# A nanobody against a Streptomycetaceae anti-sigma factor antagonist

A tryptophan on a β-strand was the most distinctive residue of this site on the target, an anti-sigma factor antagonist from Streptomycetaceae. A second tryptophan lay on a nearby loop, with small hydrophobic and charged side chains around the pair. All structures and binding effects described here were computed, and none was measured.

Target sequence: MREDVTVTDPLFQVSTTLDGDVPGLWLVGELDLDGTAKLRAALDDCFARPSDCVVLNLWGLRFCDCAGLNVLLEAKVTADRIGTELCVEGARAQVARLLALTGADEVFADSVQRLPPRTL

Starting nanobody: QVKLQESGGGLVQPGESLTLSCAVSVRLSSVLEMGWYRQAPGKQREMVASIDIFDYTDYLDSVKGRFTVSRDNTKNTVKLQMNSLKPEDTAIYYCNAHSREGFRPREYWGQGTQVTVSS

Computed backbone of the complex, before any changes:
């Protein structure tokens, strides 16, 4: 076994997008304990700016465990507290199953259907 | 807008190899996932292989070990190496991309390239 693979780190990426004044975060890869600090930092940046809505897209997220889910739920609590709508969408495969099994999908329901895609 | 152009299809004998190539009009780093799909006459289109920005790959079970998908960020291309080809691999092969556009992935398709393996 080789243990010198720490040079290339992220199996998890958060990238930002902006459509009009609405910020969005794309989560890509595997979200577990190792990725939570990066995600929290990105969410903190989004919530520090005044906004009616923040979109989290999970389409590129291949895996999420309980540590990752807790960050998403904390984000929802924070958004509710500051008056920002948090829209979580695009979950697939294992991530969608996790959300369904835990009931978290109902926490995030309906937000997605209110943000039509921008056509350029 | 993402434009995809496949090339490399043709007629081959069983057991031979082909390499398909897909030229992509945007930087591959801006594309969440690239894939190859195929459709034989009278059948539904099916995913053959996919590759994401972390080079994580998935394959249709019947092609595992024979087909390899790869990306070349320098040439802005995605390739499908198809080895040990069989008559059942005969189909039109399509390049597919999911891009980060706005709040939702946007899906793009190429025109397709014919692969025929004689029986």
């Amino acid at each position: 076994m080789r243990e010198d693979v720490t040079v290339t780190d992220p199996l998890f990426q958060v990238s930002t997008t902006l459509d009009g004044d609405v910020p969005g975060l794309w989560l890509v890869g595997e979200l577990d304990l190792d990725g939570t600090a990066k995600l929290r930092a990105a969410l903190d940046d989004c919530f520090a700016r005044p906004s009616d809505c923040v979109v989290l897209n999970l389409w590129g997220l291949r895996f999420c465990d309980c540590a990752g889910l807790n960050v998403l739920l904390e984000a929802k609590v924070t958004a509710d507290r500051i008056g920002t709508e948090l829209c979580v969408e695009g979950a697939r495969a294992q991530v969608a199953r996790l959300l369904a099994l835990t009931g978290a999908d109902e926490v995030f329901a309906d937000s997605v259907q209110r943000l039509p895609p921008r056509t350029l | 807008q993402v434009k995809l152009q496949e090339s490399g299809g043709g007629l081959v004998q069983p057991g031979e190899s082909l390499t398909l190539s897909c030229a992509v009009s945007v930087r591959l780093s801006s594309v969440l996932e690239m894939g190859w799909y195929r459709q034989a006459p009278g059948k539904q289109r099916e995913m053959v292989a996919s590759i994401d920005i972390f080079d994580y790959t998935d394959y249709l079970d019947s092609v595992k070990g024979r087909f390899t998908v790869s990306r070349d960020n320098t040439k802005n291309t995605v390739k499908l190496q198809m080895n040990s080809l069989k008559p059942e691999d005969t189909a039109i092969y399509y390049c597919n991309a999911h891009s980060r556009e706005g709040f939702r992935p946007r899906e793009y398709w190429g025109q397709g390239t014919q692969v025929t393996v004689s029986s």

Numbering runs sequentially along each chain, without an antibody scheme. Edited residues belong to the nanobody, and the partners they touched belong to the target. Each candidate was made from, and compared with, the best design so far, called the reference.

## p.Gly102Leu

Gly102, in CDR3, made a backbone hydrogen bond to the target's Trp26. Replacing it with leucine was predicted to destabilize the complex severely. No reliable binding arrangement emerged, perhaps because the loop lay too close to the target to admit a bulky side chain, or needed glycine's backbone freedom.

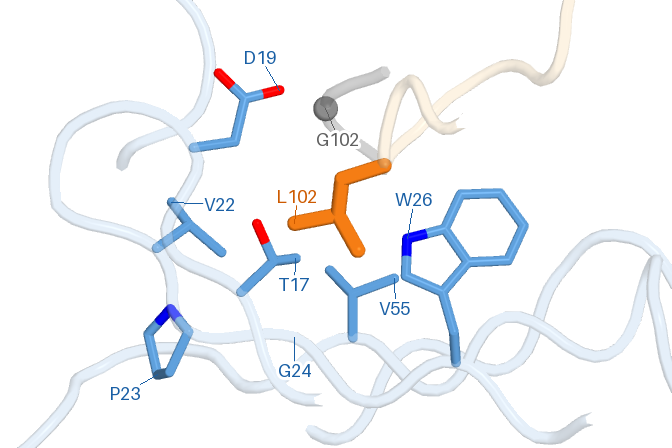
p.Gly102Leu near the target's Asp19, Val22 and Trp26, with the old side chain gray, the new one orange and target residues blue. Each close-up shows one of several predicted models, with close polar atoms joined by dashes; only those that persist from model to model count as bonds in the text.

## p.Pro105Tyr

Pro105, also in CDR3, rested against both target tryptophans, Trp26 and Trp59. The predicted effect of tyrosine here was negative. It reached the same partners, so the contacts did not explain the loss. Proline's compact ring may have fitted better or held the loop steadier.

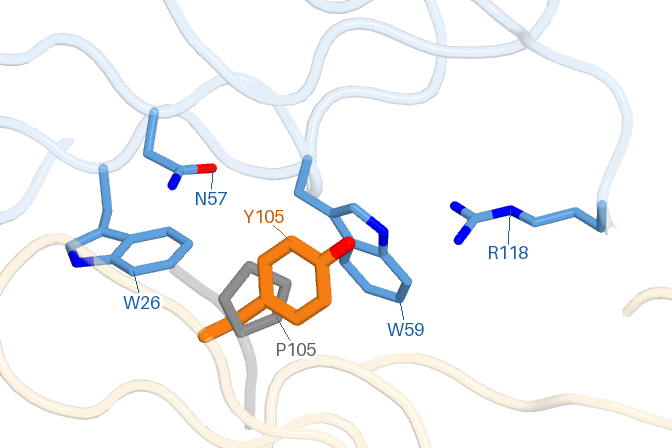
p.Pro105Tyr with the target's Trp26, Asn57 and Trp59.

## p.Leu32Ile and p.Glu33Tyr

In CDR1, Leu32 touched both tryptophans and Glu33 lay against Trp59. Changing them together was expected to hurt badly, and the nanobody could not be placed with confidence. Branching nearer the backbone at 32 or an added ring at 33 might have spoiled the fit.

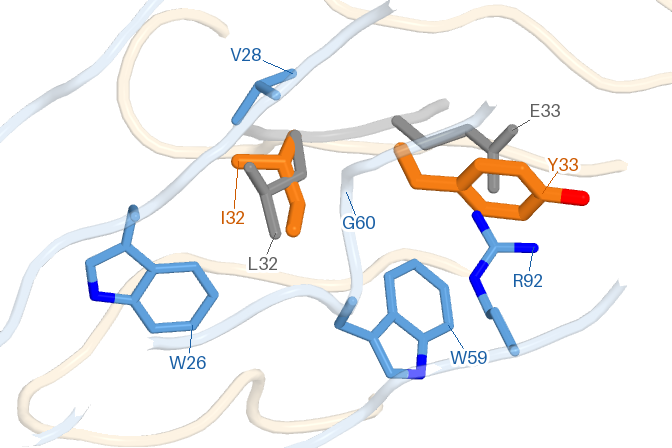
p.Leu32Ile and p.Glu33Tyr with the target's Trp26, Val28 and Trp59.

## p.Leu32Tyr and p.Arg100Val

This candidate enlarged Leu32, beside the tryptophans, and shortened CDR3's Arg100, which leaned on Trp26 and hydrogen-bonded to Gln13 and Ser15. The predicted effect was strongly negative. With the binding arrangement uncertain, neither edit could be singled out, though crowding at 32 was plausible.

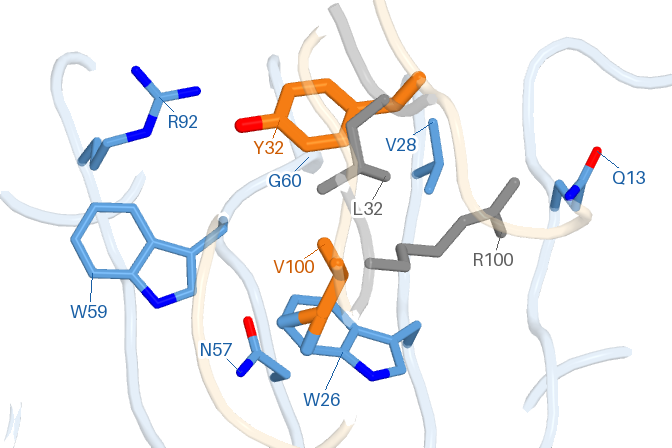
p.Leu32Tyr and p.Arg100Val with the target's Gln13, Trp26 and Trp59.

## p.Arg100Pro, p.Glu101Ser and p.Phe103Tyr

Arg100 touched Gln13, Ser15 and Trp26, while Glu101 only grazed Trp26. Phe103 lay against Asp19, Val22 and Val55, with its backbone hydrogen-bonded to Asn57. Together these CDR3 edits were predicted to stabilize the complex, and all were carried into the new reference.

Pro100 kept the Trp26 contact without arginine's hydrogen bonds, and Ser101 remained peripheral. Tyr103 retained the valines and Asn57 but left Asp19, while the nanobody's Ile53 gained the target's Gln13. Proline may have helped shape the loop for binding, but the credit belonged to the set.

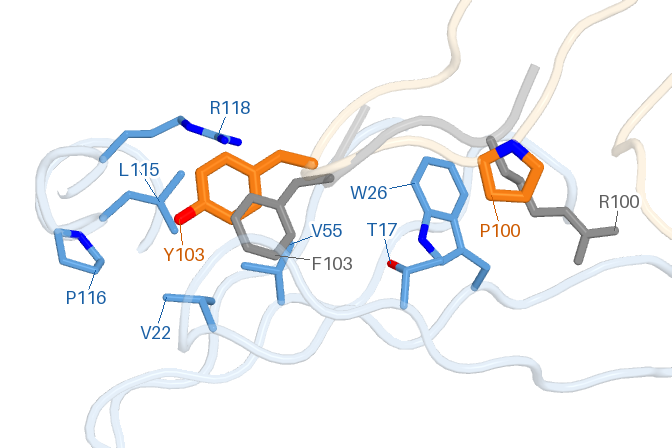
p.Phe103Tyr and p.Arg100Pro with the target's Thr17, Val22, Trp26 and Val55.

## p.Tyr56Asn, p.Gly102Ser and p.Tyr103Gln

Tyr56, in CDR2, lay against Arg62. Gly102 now only brushed Thr17, Asp19 and Trp26, and Tyr103 covered Val22 and Val55 while bonding to Asn57. The combination was expected to hurt considerably.

Asn56 added a backbone hydrogen bond to its Arg62 contact, and Ser102 met Asp19. Gln103 kept Val55 and Asn57 but exchanged Val22 for Glu89. The new polar contacts may have been poor compensation for two aromatic rings and a flexible glycine.

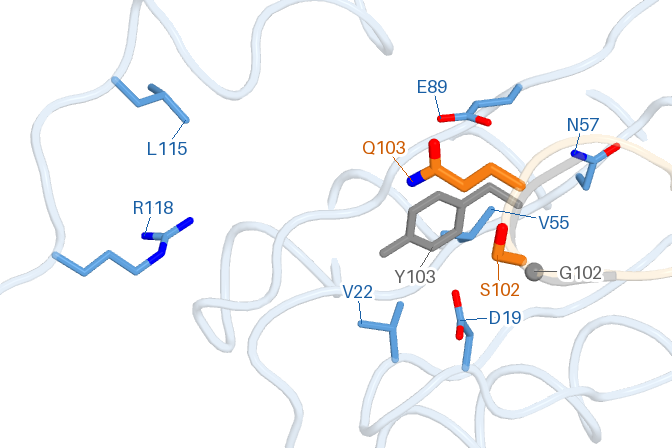
p.Tyr103Gln and p.Gly102Ser with the target's Asp19, Val22, Val55 and Glu89.

## p.Pro100Ile

Pro100 sat against Trp26, and this candidate exchanged it alone for isoleucine. The edit was predicted to destabilize the complex. Ile100 still met Trp26, but the nanobody's Leu32 gained Val28 and its Ile53 lost Gln13. Hydrophobic contact at 100 therefore seemed insufficient, and proline's restraint on the backbone probably mattered.

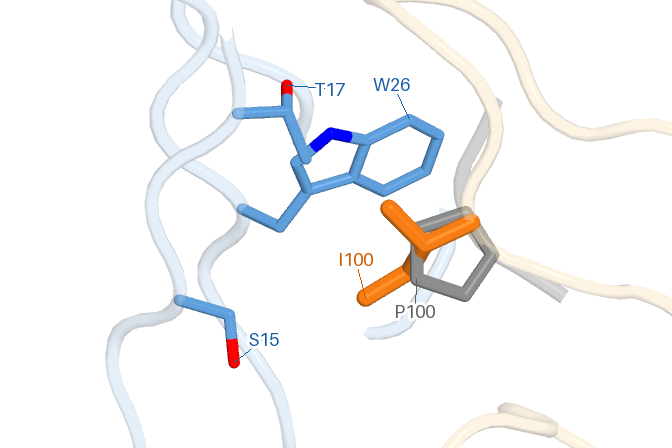
p.Pro100Ile with the target's Ser15, Thr17 and Trp26.

## p.Ile53Phe, p.Tyr56Leu and p.Pro100Leu

Ile53 touched Gln13 and Val28, Tyr56 touched Arg62, and Pro100 touched Trp26. Giving them different hydrophobic side chains had a large negative predicted effect and left no dependable model of the complex. Losing proline may have contributed, as might extra bulk at 53 or the missing ring at 56.

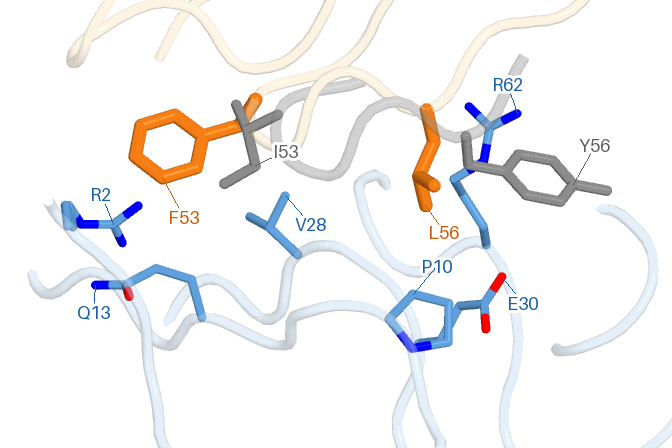
p.Tyr56Leu and p.Ile53Phe with the target's Gln13, Val28 and Arg62.

## p.His98Lys and p.Arg104Pro

In CDR3, His98 rested on Trp59 and Arg104 formed a salt bridge with Glu89. This pair of edits was expected to hurt greatly.

Lys98 stayed against Trp59, but Pro104 found no lasting partner. The neighboring Tyr103 lost Val22, Val55 and its hydrogen bond to Asn57, touching the target's Gly90 instead. Proline may have bent this stretch out of position, though the lysine's share was not separated.

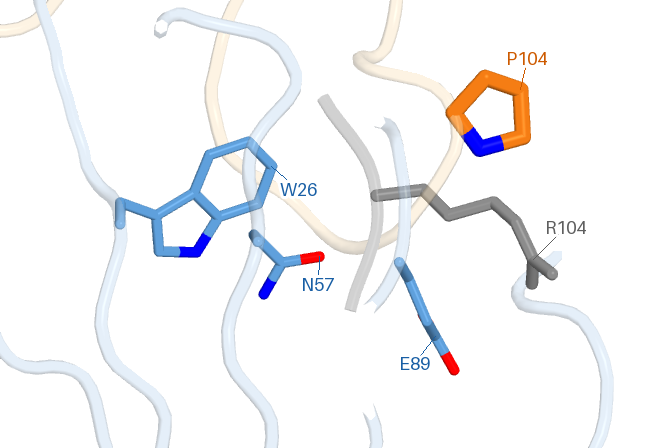
p.Arg104Pro with the target's Trp26, Asn57 and Glu89.

## p.Asp52Pro, p.Ser101Arg and p.Gly102Ile

Asp52, in CDR2, formed a salt bridge with Arg62. Ser101 skimmed Trp26, and Gly102 lightly touched Thr17, Asp19 and Trp26. The candidate was predicted to destabilize the complex heavily, and its placement was unresolved. It removed a charge partner and filled the glycine position, either of which could have been costly.

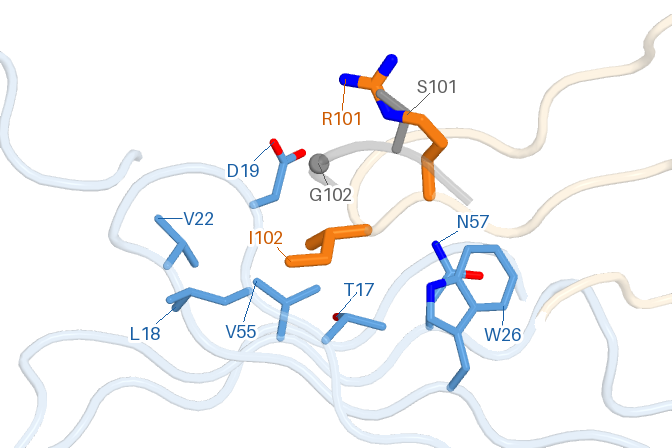
p.Gly102Ile and p.Ser101Arg with the target's Thr17, Asp19 and Trp26.

## p.Leu32Ser, p.Glu33Tyr and p.Phe54Ala

Leu32 touched both tryptophans and Glu33 touched Trp59, while CDR2's Phe54 spread across Leu11, Phe12, Gln13, Val28 and Gly29. The predicted effect was sharply negative, with no trustworthy arrangement of the chains. Stripping hydrophobic surface from two loops at once was a possible cause, as was the tyrosine at 33.

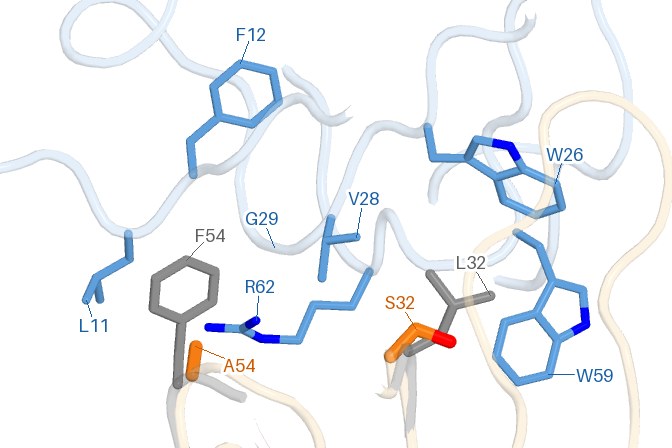
p.Phe54Ala and p.Leu32Ser, laid onto the earlier design's pose, with the target's Leu11, Phe12, Trp26 and Trp59.

## p.Ile53Val and p.Pro100Gly

These edits trimmed Ile53, which met Gln13 and Val28, and removed the Pro100 ring from beside Trp26. They were expected to hurt substantially, and the nanobody's position became uncertain. Glycine probably loosened CDR3, while valine offered less surface to the target.

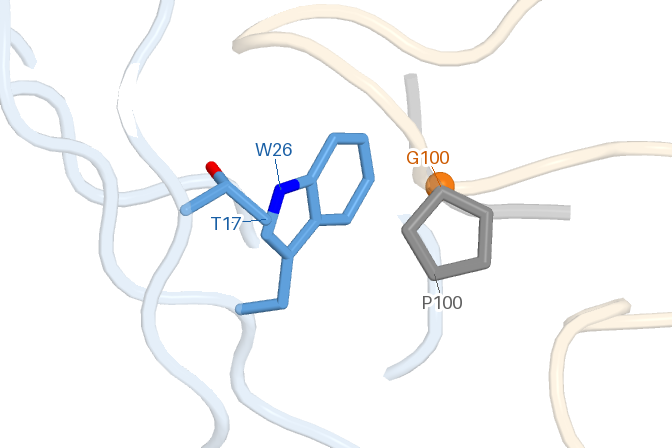
p.Pro100Gly with the target's Thr17 and Trp26.

## p.Phe54Thr

Phe54 covered Leu11, Phe12, Gln13, Val28 and Gly29. Replacing it with the smaller threonine was expected to help, and this candidate became the reference.

Thr54 kept Leu11, Gln13 and Val28 and added a hydrogen bond to Arg62. Elsewhere the nanobody's Asp52 reached Val28, Pro100 reached Thr17, and Gly102 made a backbone hydrogen bond to Asp19, although Tyr103 lost Val22. With both a methyl and a hydroxyl, threonine seemed suited to a hydrophobic patch bordered by arginine, and may have let the nanobody settle closer.

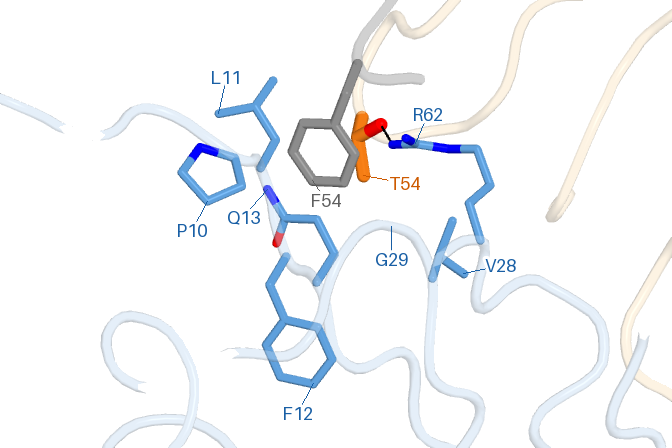
p.Phe54Thr with the target's Leu11, Gln13, Val28 and Arg62.

## p.Asp52Ser and p.Pro100Glu

Asp52 now touched Val28 as well as pairing with Arg62, and Pro100 lay against Thr17 and Trp26. Editing both was predicted to destabilize the complex markedly. No credible arrangement remained, plausibly because serine could not form the salt bridge and glutamate replaced a rigid ring with a flexible, charged chain.

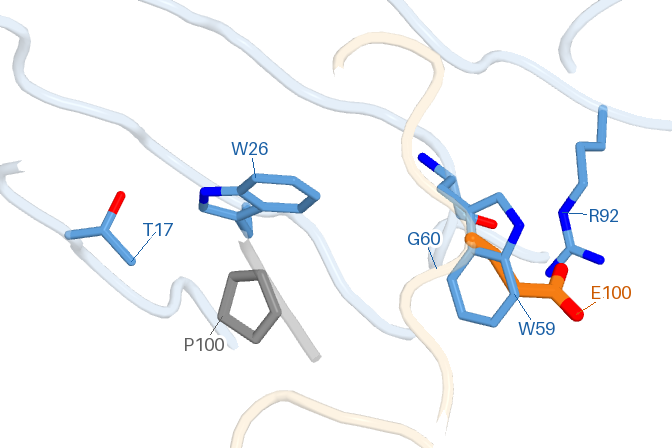
p.Pro100Glu, laid onto the earlier design's pose, with the target's Thr17 and Trp26.

## p.Leu32Val and p.Tyr56Asp

Leu32 spanned Trp26 and Trp59, and Tyr56 rested on Arg62. The predicted effect of shortening both was very negative, and the complex could not be modelled reliably. Aspartate's opposite charge to Arg62 did not rescue the pair, perhaps because reach and side-chain surface mattered more.

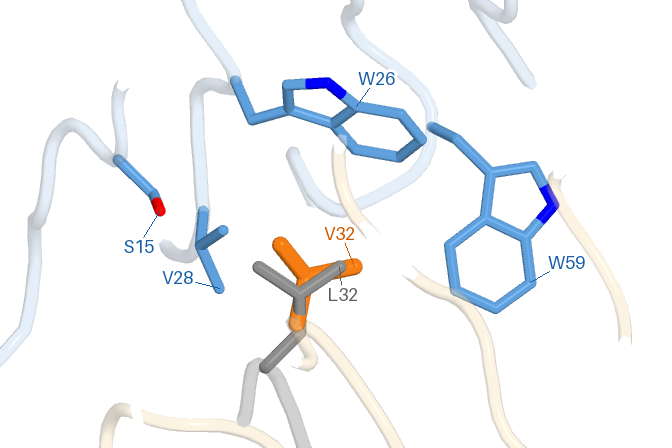
p.Leu32Val with the target's Trp26, Val28 and Trp59.

## p.Asp52Asn and p.Thr54Ser

Asp52 and Thr54 both touched Val28 and engaged Arg62, by a salt bridge and a hydrogen bond respectively. Thr54 also met Leu11 and Gln13. These conservative edits were expected to hurt a great deal.

Asn52 kept only Val28, and Ser54 only Leu11 and Gln13. Both links to Arg62 vanished, and the nanobody's Asp58 paired with it instead. That substitute apparently did not make up for the lost charge and methyl group.

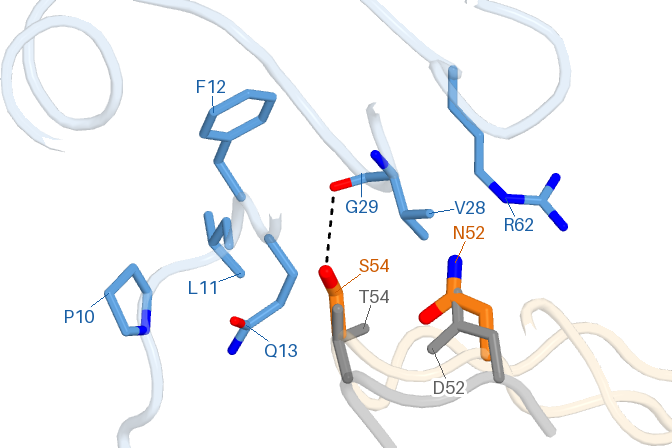
p.Thr54Ser and p.Asp52Asn with the target's Leu11, Gln13, Val28 and Arg62.

## p.Ile53Leu and p.Arg104Tyr

Ile53 lay against Gln13 and Val28. Arg104 had by now lost its salt bridge and only brushed Trp26 and Asn57. The predicted effect of the pair was positive, and both edits entered the reference.

Leu53 kept the same partners, while Tyr104 settled against Glu89. The ring may have supplied a steadier contact than the arginine, though a better leucine fit could also have contributed.

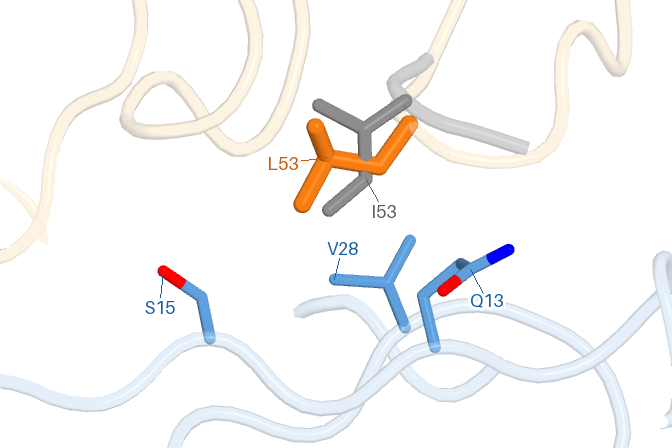
p.Ile53Leu with the target's Gln13, Ser15 and Val28.

## The resulting design

This last reference was the best overall. It carried p.Ile53Leu, p.Phe54Thr, p.Arg100Pro, p.Glu101Ser, p.Phe103Tyr and p.Arg104Tyr. Its interface was modelled with confidence, and the predicted effect relative to the start was strongly positive.

Final nanobody: QVKLQESGGGLVQPGESLTLSCAVSVRLSSVLEMGWYRQAPGKQREMVASIDLTDYTDYLDSVKGRFTVSRDNTKNTVKLQMNSLKPEDTAIYYCNAHSPSGYYPREYWGQGTQVTVSS

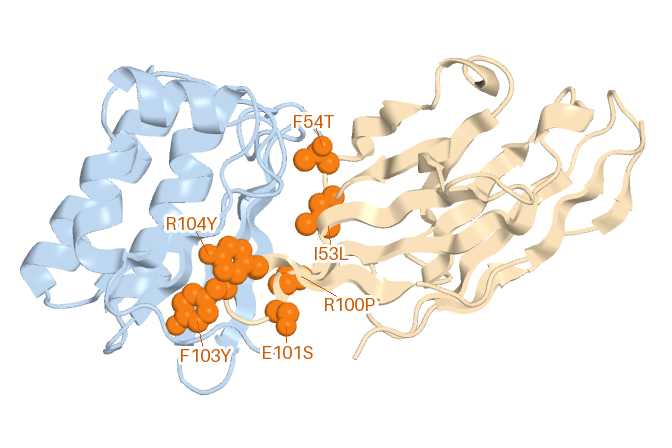
The whole final complex, with the target pale blue, the nanobody pale orange and side chains that differ from the start as orange spheres.

## What the predictions favored

The target's Trp26 and Trp59 favored compact, hydrophobic cover. The nanobody's Leu32 and Pro105 touched both, Pro100 met Trp26 and Thr17, and Glu33 and His98 flanked Trp59. Single edits supported proline at 100 and 105 over the alternatives tested. Every candidate that changed Leu32 fared far worse in prediction, though each carried other edits.

Around the target's Val28 and Arg62, the predictions favored a negative charge at nanobody position 52, a medium aliphatic side chain at 53, threonine at 54 and a retained tyrosine at 56. Only the threonine was tested alone.

Along CDR3 they favored glycine at 102, its backbone bonded to the target's Asp19, followed by aromatic rings. Tyr103 finally lay against the target's Val55, Cys87 and Pro116 with a backbone hydrogen bond to Asn57, and Tyr104 met Glu89.

The clearest things to avoid were bulk at 102 and giving up either proline. Combined edits also argued against proline at 104 and against neutralizing Asp52.